# Reviewing a minibinder against Facklamia NrdI

This site on NrdI from Facklamia asks a binder to cover greasy side chains while satisfying the polar groups between them. The target's Phe78, Met79 and Leu81 share a loop with Asn77 and Asp80, while its Asp47 lies between Tyr46 and Pro48. The starting binder has 68 residues in four helices. All structures and binding effects here, however believable, are computed rather than measured.

Target: MIYYQSVIGNTRVFVQKSGIEACELTDLNYDQIQVDQPFILVAPTYDPSTTAILNDFLKEADNWEYCRGIFGAGNRNFMDLFCYTAKNLASEFDLPLLHLFEFQGSDYDVNQLVKEHNARCQNVK

Starting binder: PSWEEVREIWKEAMAEVPPEERAEEVLRRSGMSEDELVRLIAERMIKEGMFSGSQEAAEAFVRNILFQ

Computed backbone of the complex, before any changes:
């Protein structure tokens, strides 16, 4: 399962390319979801007020307990500020920062999401 | 220095020093003050749509990340 936020559509395209079951987090749903299965979070990079729903989603019903790691989407033009939203989320919730990529992601980046999802979110139950 | 010149200096610093030293190294190589560097980065973030808010708010955010 993938949970993600998309502001201008880049992250949505990235997640769609993976073919993995996903839910987009919005101002309408971020606080109404109680996760009961392992997931990876895909976070874009924006100001704290724009991405605050990600922090709130992880806190909601202790959803962070099901989070197996974070993918960060950003822009390498910003050097050490690259993917600061994902980096800050990983630090705040003590979660693995699995992979960082730009914009809609390359085929390699999509393959990394599939690989990490298969390793961390598929279980024998 | 221009945004492009600062980026080139920063790329060199990323190859040569640990993450925690890079912002200070950029100041040394560019001759910029902390205020000048923070202002330049914040201006670019707003221009690129990464920050929706005042220049002052963006500068505070950048300073907190790079120089805290």
């Amino acid at each position: 399962m993938i949970y993600y936020q998309s502001v201008i559509g880049n992250t949505r395209v990235f997640v769609q390319k993976s073919g993995i079951e996903a839910c987009e987090l919005t101002d309408l749903n971020y606080d109404q979801i109680q996760v009961d299965q392992p997931f990876i979070l895909v976070a874009p990079t924006y100001d704290p007020s724009t991405t605050a729903i990600l922090n709130d989603f992880l806190k909601e019903a202790d959803n962070w307990e099901y989070c197996r790691g974070i993918f960060g989407a950003g822009n390498r033009n910003f050097m050490d500020l690259f993917c600061y939203t994902a980096k800050n989320l990983a630090s705040e919730f003590d979660l693995p920062l699995l992979h960082l990529f730009e914009f809609q992601g390359s085929d390699y980046d999509v393959n990394q999401l599939v690989k990490e999802h298969n390793a961390r979110c598929q279980n024998v139950k | 220095p221009s945004w492009e010149e600062v980026r080139e200096i920063w790329k060199e610093a990323m190859a040569e020093v640990p993450p925690e030293e890079r912002a200070e190294e950029v100041l040394r190589r560019s001759g910029m003050s902390e205020d000048e560097l923070v202002r330049l980065i914040a201006e670019r973030m707003i221009k690129e749509g990464m920050f929706s808010g005042s220049q002052e708010a963006a500068e505070a955010f950048v300073r907190n990340i790079l120089f805290q």

Each variant is compared with the template, meaning the best design so far.

## M50E

The binder's loop residue Met50 rests against the target's Phe78 and Tyr84 and forms a backbone-to-backbone hydrogen bond with Asp47. I read M50E as a predicted loss for binding. Glu50 still touches Phe78 and its backbone bonds to Tyr84, but the Asp47 link is gone. A carboxylate probably sits poorly among these rings.

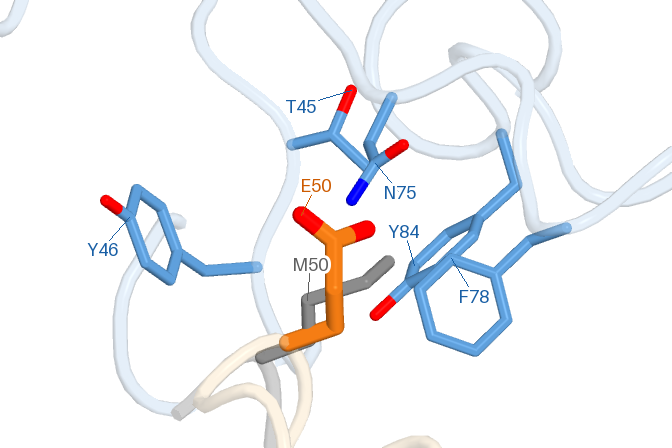
M50E near the target's Phe78 and Tyr84, with the old side chain gray, the new one orange and target residues blue. These views use one predicted model apiece and draw its polar contacts as dashes; the discussion ignores those that don't recur across predictions.

## R44H/L66R

The binder's Arg44, in helix 3, lies against the target's Phe78, and Leu66, in helix 4, against Leu81. The modeled complex suggests that R44H/L66R greatly loosens binding. Both contacts survive, Arg66 adds a salt bridge with the target's Asp80, and other binder residues gain contacts with Asp80 and Asn77. These additions do not explain the decline, and neither swap can be blamed individually.

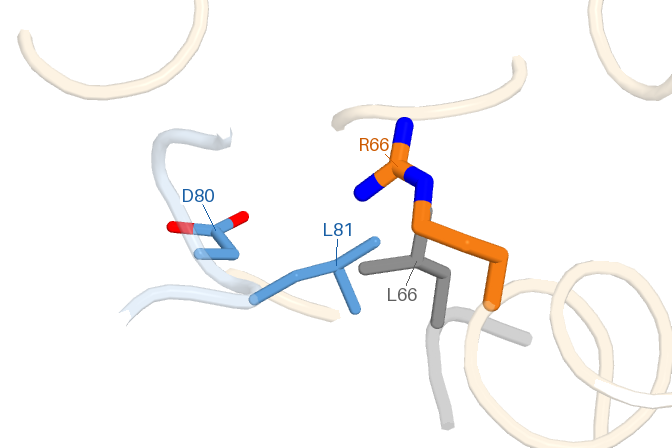
L66R beside the target's Asp80 and Leu81.

## R22K

Arg22, in the binder's helix 2, forms a salt bridge with the target's Asp80. Should the binder carry R22K, its predicted affinity falls sharply. No reliable bound arrangement emerges. Lysine keeps the charge, so the bridge may depend on arginine's reach and its ability to engage both carboxylate oxygens.

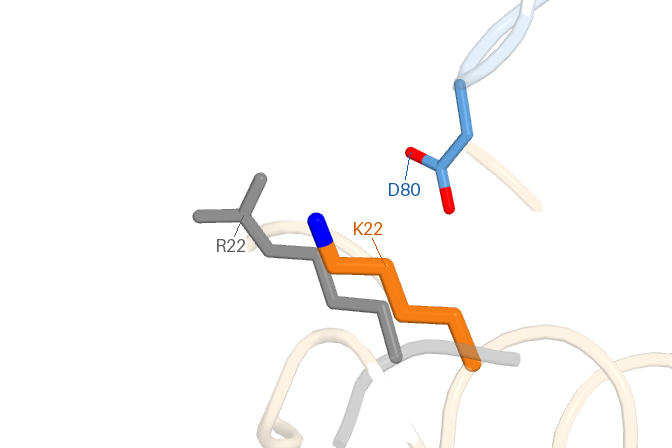
R22K with the target's Asp80.

## F51G/F61Y

The binder's loop residue Phe51 touches the target's Asp47, while Phe61, in helix 4, meets Pro48 and Tyr84. As I see it, F51G/F61Y is a large predicted loss. The binder cannot be placed with confidence. Glycine might slacken the loop, or the added hydroxyl might crowd a nonpolar contact, but this variant cannot separate the two.

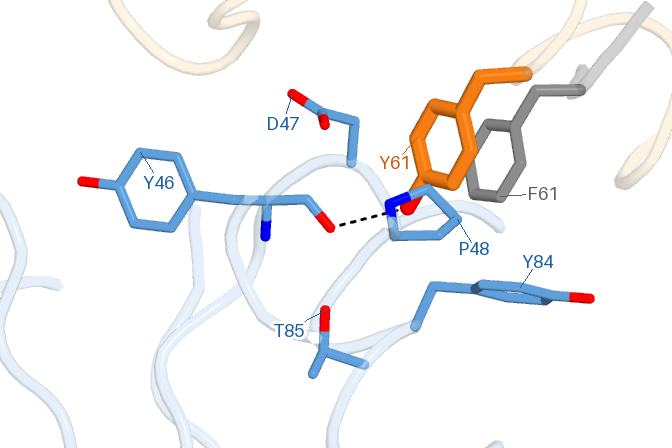
F61Y among the target's Asp47, Pro48 and Tyr84.

## F61G

This swap removes the binder's Phe61 ring from its place against the target's Pro48 and Tyr84. The modeling indicates that F61G leaves binding much looser than the template's. It yields no trustworthy complex, probably because glycine both empties a hydrophobic space and destabilizes the helix.

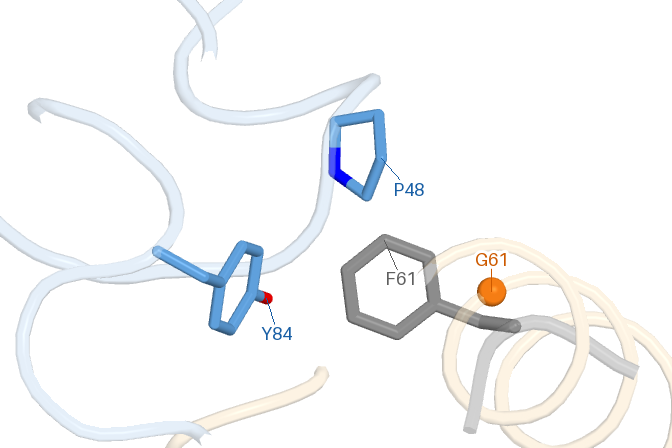
F61G opposite the target's Pro48 and Tyr84.

## S52Y

The binder's loop residue Ser52 hydrogen-bonds to the target's Asp47 through both side chain and backbone. With S52Y, affinity is expected to rise. Tyr52 keeps the backbone bond and lays its ring against the target's Tyr46 and Thr50. Covering that surface seems worth more than serine's side-chain bond. This variant becomes the template.

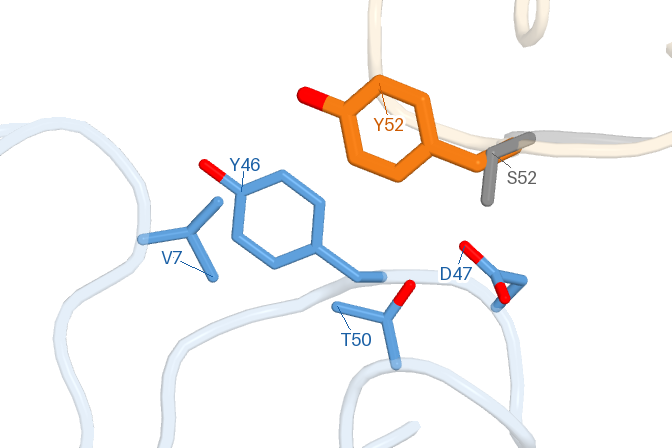
S52Y with the target's Tyr46, Asp47 and Thr50.

## M14Q

Met14, in the binder's helix 1, leans on the target's Met79. To my eye, M14Q is a predicted loss for binding. Gln14 gives up that contact and hydrogen-bonds to Asp80. The likely cost is the close nonpolar fit between two methionines, which an amide cannot reproduce.

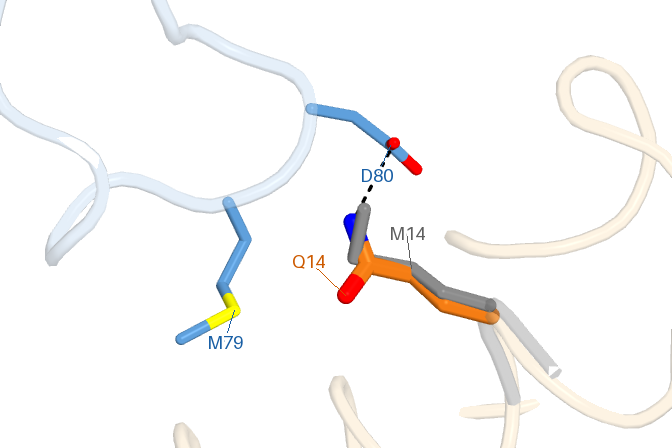
M14Q near the target's Met79 and Asp80.

## M50Y

In this template, the binder's Met50 touches the target's Phe78 and pairs backbones with Asp47. The modeled complex suggests that M50Y leaves binding essentially unchanged. Tyr50 keeps both interactions, reaches the target's Tyr46 and Asn75, and hydrogen-bonds to the latter. The ring appears to fit, though its extra contacts bring no clear benefit. The template keeps Met50.

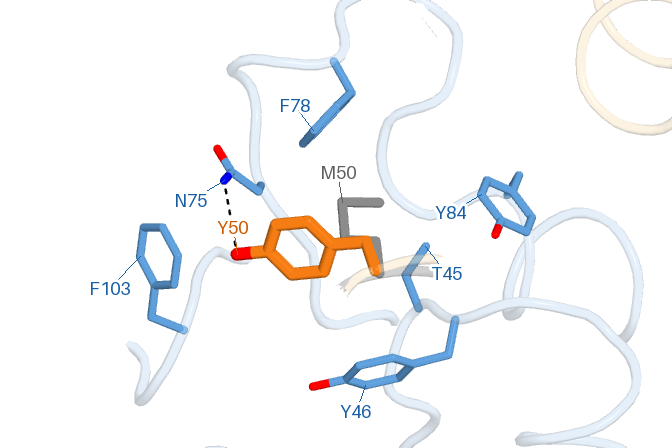
M50Y among the target's Tyr46, Asn75 and Phe78.

## R7M/M50K

The binder's Arg7, in helix 1, hydrogen-bonds to the target's Asn77 and lies along Asn77 and Met79, while Met50 meets Phe78 and Asp47. Should the binder carry R7M/M50K, its computed affinity drops steeply. The modeling settles on no dependable position for it. Losing arginine's hydrogen bond and bringing a charge toward Phe78 are both possible causes.

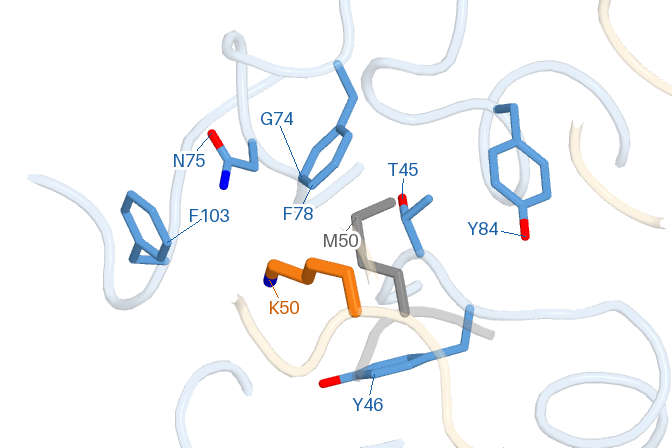
M50K near the target's Tyr46, Phe78 and Tyr84.

## R22K with Tyr52 in place

The binder's Arg22 still bridges to the target's Asp80 in the template containing Tyr52. I take R22K here to be a large predicted loss. Once again no credible complex forms, so the added ring at binder position 52 apparently cannot compensate for replacing this arginine.

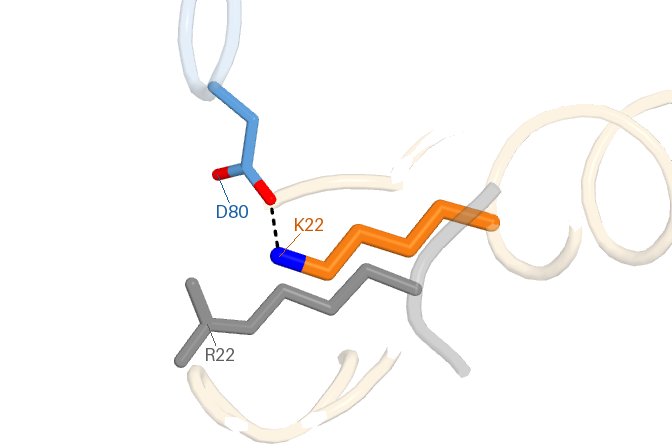
R22K and the target's Asp80.

## E48N

Glu48, in the binder's helix 3, touches the target's Phe78. The model suggests that E48N makes little difference to binding. Asn48 keeps the contact while being shorter and neutral, which implies that the negative charge is dispensable. Glu48 stays in the template.

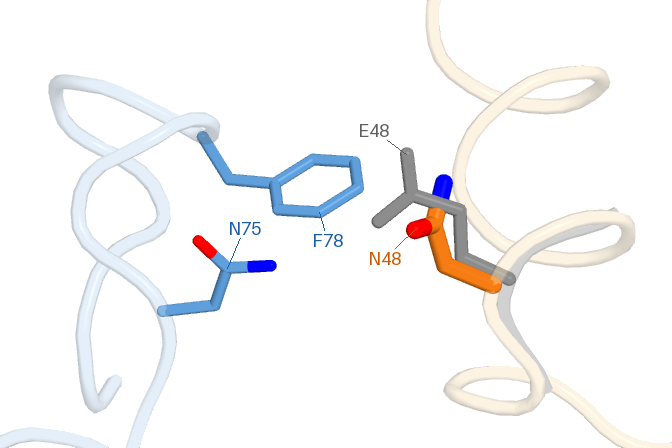
E48N beside the target's Asn75 and Phe78.

## Y52F

The binder's Tyr52 covers the target's Tyr46 and Thr50, with a backbone bond to Asp47. If the binder carries Y52F, its predicted affinity holds steady. Phe52 preserves all three interactions and also touches the target's Val7. The ring, rather than the hydroxyl, seems to do the work. The template retains tyrosine.

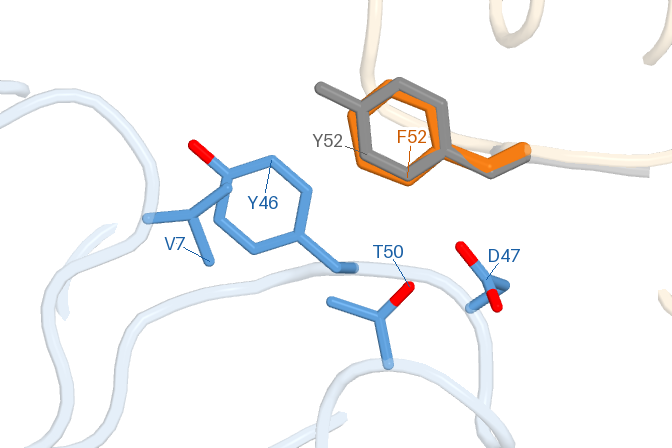
Y52F with the target's Val7, Tyr46 and Thr50.

## Y52E

This swap puts an acid where the binder's Tyr52 meets the target's Tyr46, Thr50 and Asp47. The way I see it, Y52E is a major predicted loss. Only the backbone bond to Asp47 remains. Glutamate forfeits the ring's packing and may also repel that aspartate.

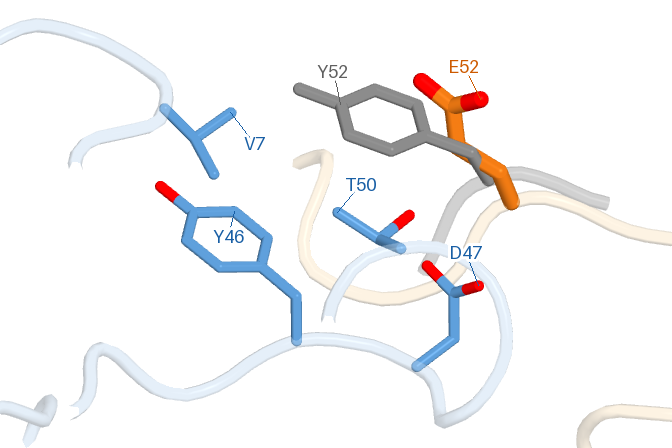
Y52E near the target's Tyr46, Asp47 and Thr50.

## E48W

Here a large aromatic replaces the binder's Glu48, next to the target's Phe78. The modeled complex points to much looser binding with E48W. Trp48 still touches Phe78, so the contacts offer no explanation. Since asparagine is tolerated, excess bulk is a reasonable guess.

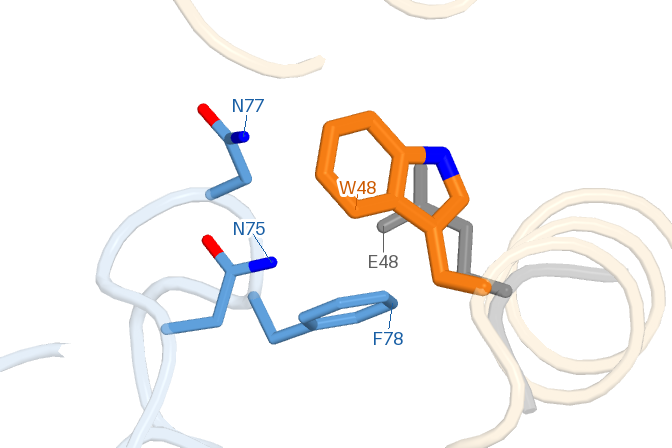
E48W beside the target's Asn75, Asn77 and Phe78.

## E48K

This swap reverses the charge of the binder's Glu48, the neighbor of the target's Phe78. With E48K, affinity is predicted to fall a long way. Lys48 also keeps the Phe78 contact, leaving the cause unclear. Its length, or a positive charge one helical turn from the binder's Arg44, may be unwelcome.

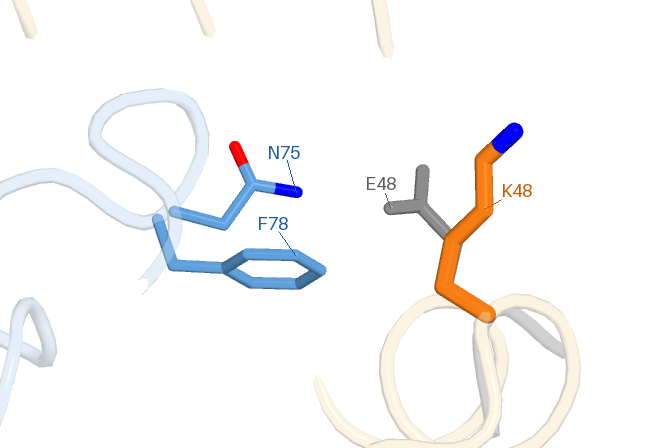
E48K with the target's Asn75 and Phe78.

## F61L

A branched aliphatic side chain replaces the binder's Phe61 against the target's Pro48 and Tyr84. I count F61L as a predicted gain for binding. Leu61 keeps both partners. Elsewhere, the binder's Met50 regains contact with Tyr84, while Tyr52 loses Thr50. Leucine may let the surfaces settle together better while still filling the space that glycine leaves empty. This variant becomes the template.

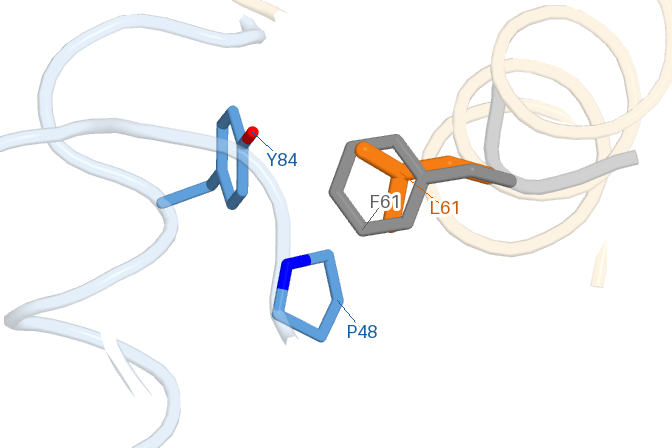
F61L against the target's Pro48 and Tyr84.

## K11L/M14L

In the binder's helix 1, Lys11 now only grazes the target's Met79, while Met14 sits against it. The modeling suggests that K11L/M14L loosens binding. Leu11 makes fuller contact with Met79, but Leu14 merely brushes Met79 and Asp80. Weaker packing at position 14 would echo M14Q, although neither leucine is tested alone.

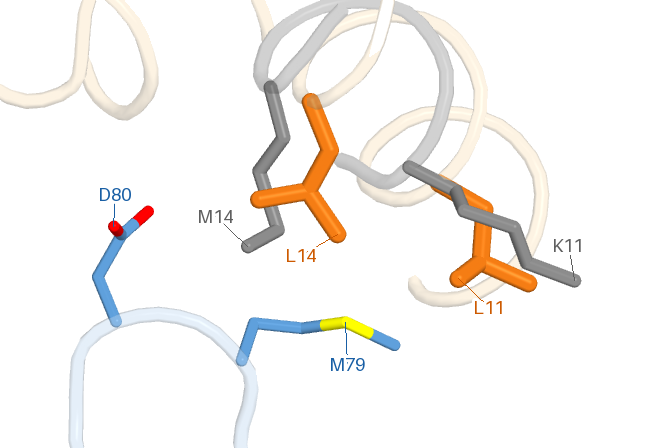
K11L/M14L near the target's Met79 and Asp80.

## M45Q/M50Y

The binder's Met45, in helix 3, touches the target's Phe78 and Tyr84. Met50 now contacts Thr45, Phe78 and Tyr84 and pairs backbones with Asp47. Should the binder carry M45Q/M50Y, its predicted affinity rises. Gln45 lies against Phe78 and Leu81, while Tyr50 meets Tyr46, Asn75 and Phe78, bonds to Asn75 and keeps the Asp47 link. The binder's Ile41 also reaches Leu81, and Tyr52 recovers Thr50.

The two swaps may repack this region together. M50Y was neutral on an earlier template and M45Q is never tested alone, so the credit stays with the pair. Both are carried forward.

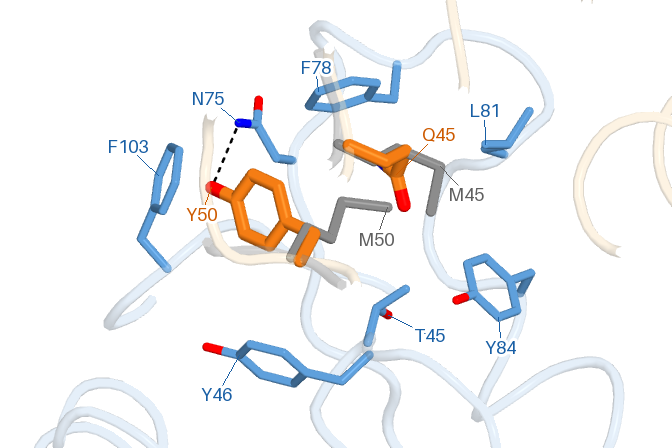
M45Q/M50Y among the target's Tyr46, Asn75, Phe78, Leu81 and Tyr84.

## The resulting design

The best design combines M45Q/M50Y/S52Y/F61L. It is predicted to bind far better than the starting binder, with a confidently modeled interface.

Final binder: PSWEEVREIWKEAMAEVPPEERAEEVLRRSGMSEDELVRLIAERQIKEGYFYGSQEAAEALVRNILFQ

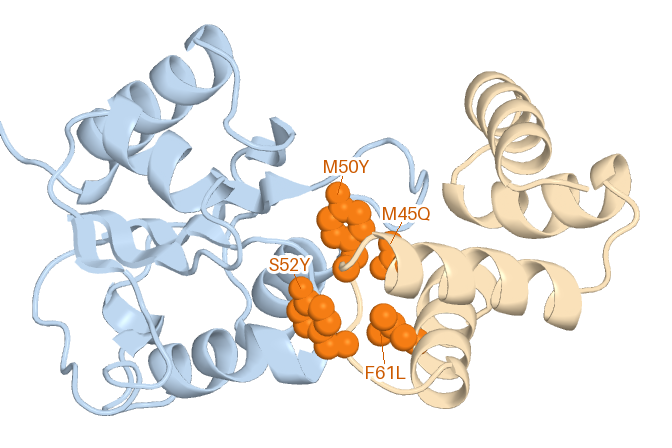
The whole final complex, with the target pale blue, the binder pale orange and side chains that differ from the start as orange spheres.

## What this target wants

The predictions favor an aromatic ring at binder position 52, covering the target's Tyr46, and a medium-sized hydrophobe at 61, where leucine suits Pro48 and Tyr84 best among the residues tried. They favor backbone hydrogen bonds from binder positions 50 and 52 to the target's Asp47. Position 50 accepts methionine or tyrosine, and the best design pairs Tyr50 with Gln45 around the target's Phe78.

Along the target's Asn77 to Leu81 loop, the predictions favor the binder's Arg22 for Asp80 and Met14 for Met79, with glutamate or asparagine at 48 beside Phe78. The binder's Trp3, Trp10 and Ile65 also line the interface but are untested, while Arg7, Lys11, Arg44, Phe51 and Leu66 change only in unfavorable pairs, leaving their individual needs open.

The modeled results argue against glutamate at binder positions 50 and 52, glutamine at 14, lysine at 22 or 48, tryptophan at 48 and glycine at 61. They also caution against judging a swap by added contacts alone, since a new salt bridge or hydrogen bond can accompany weaker predicted binding.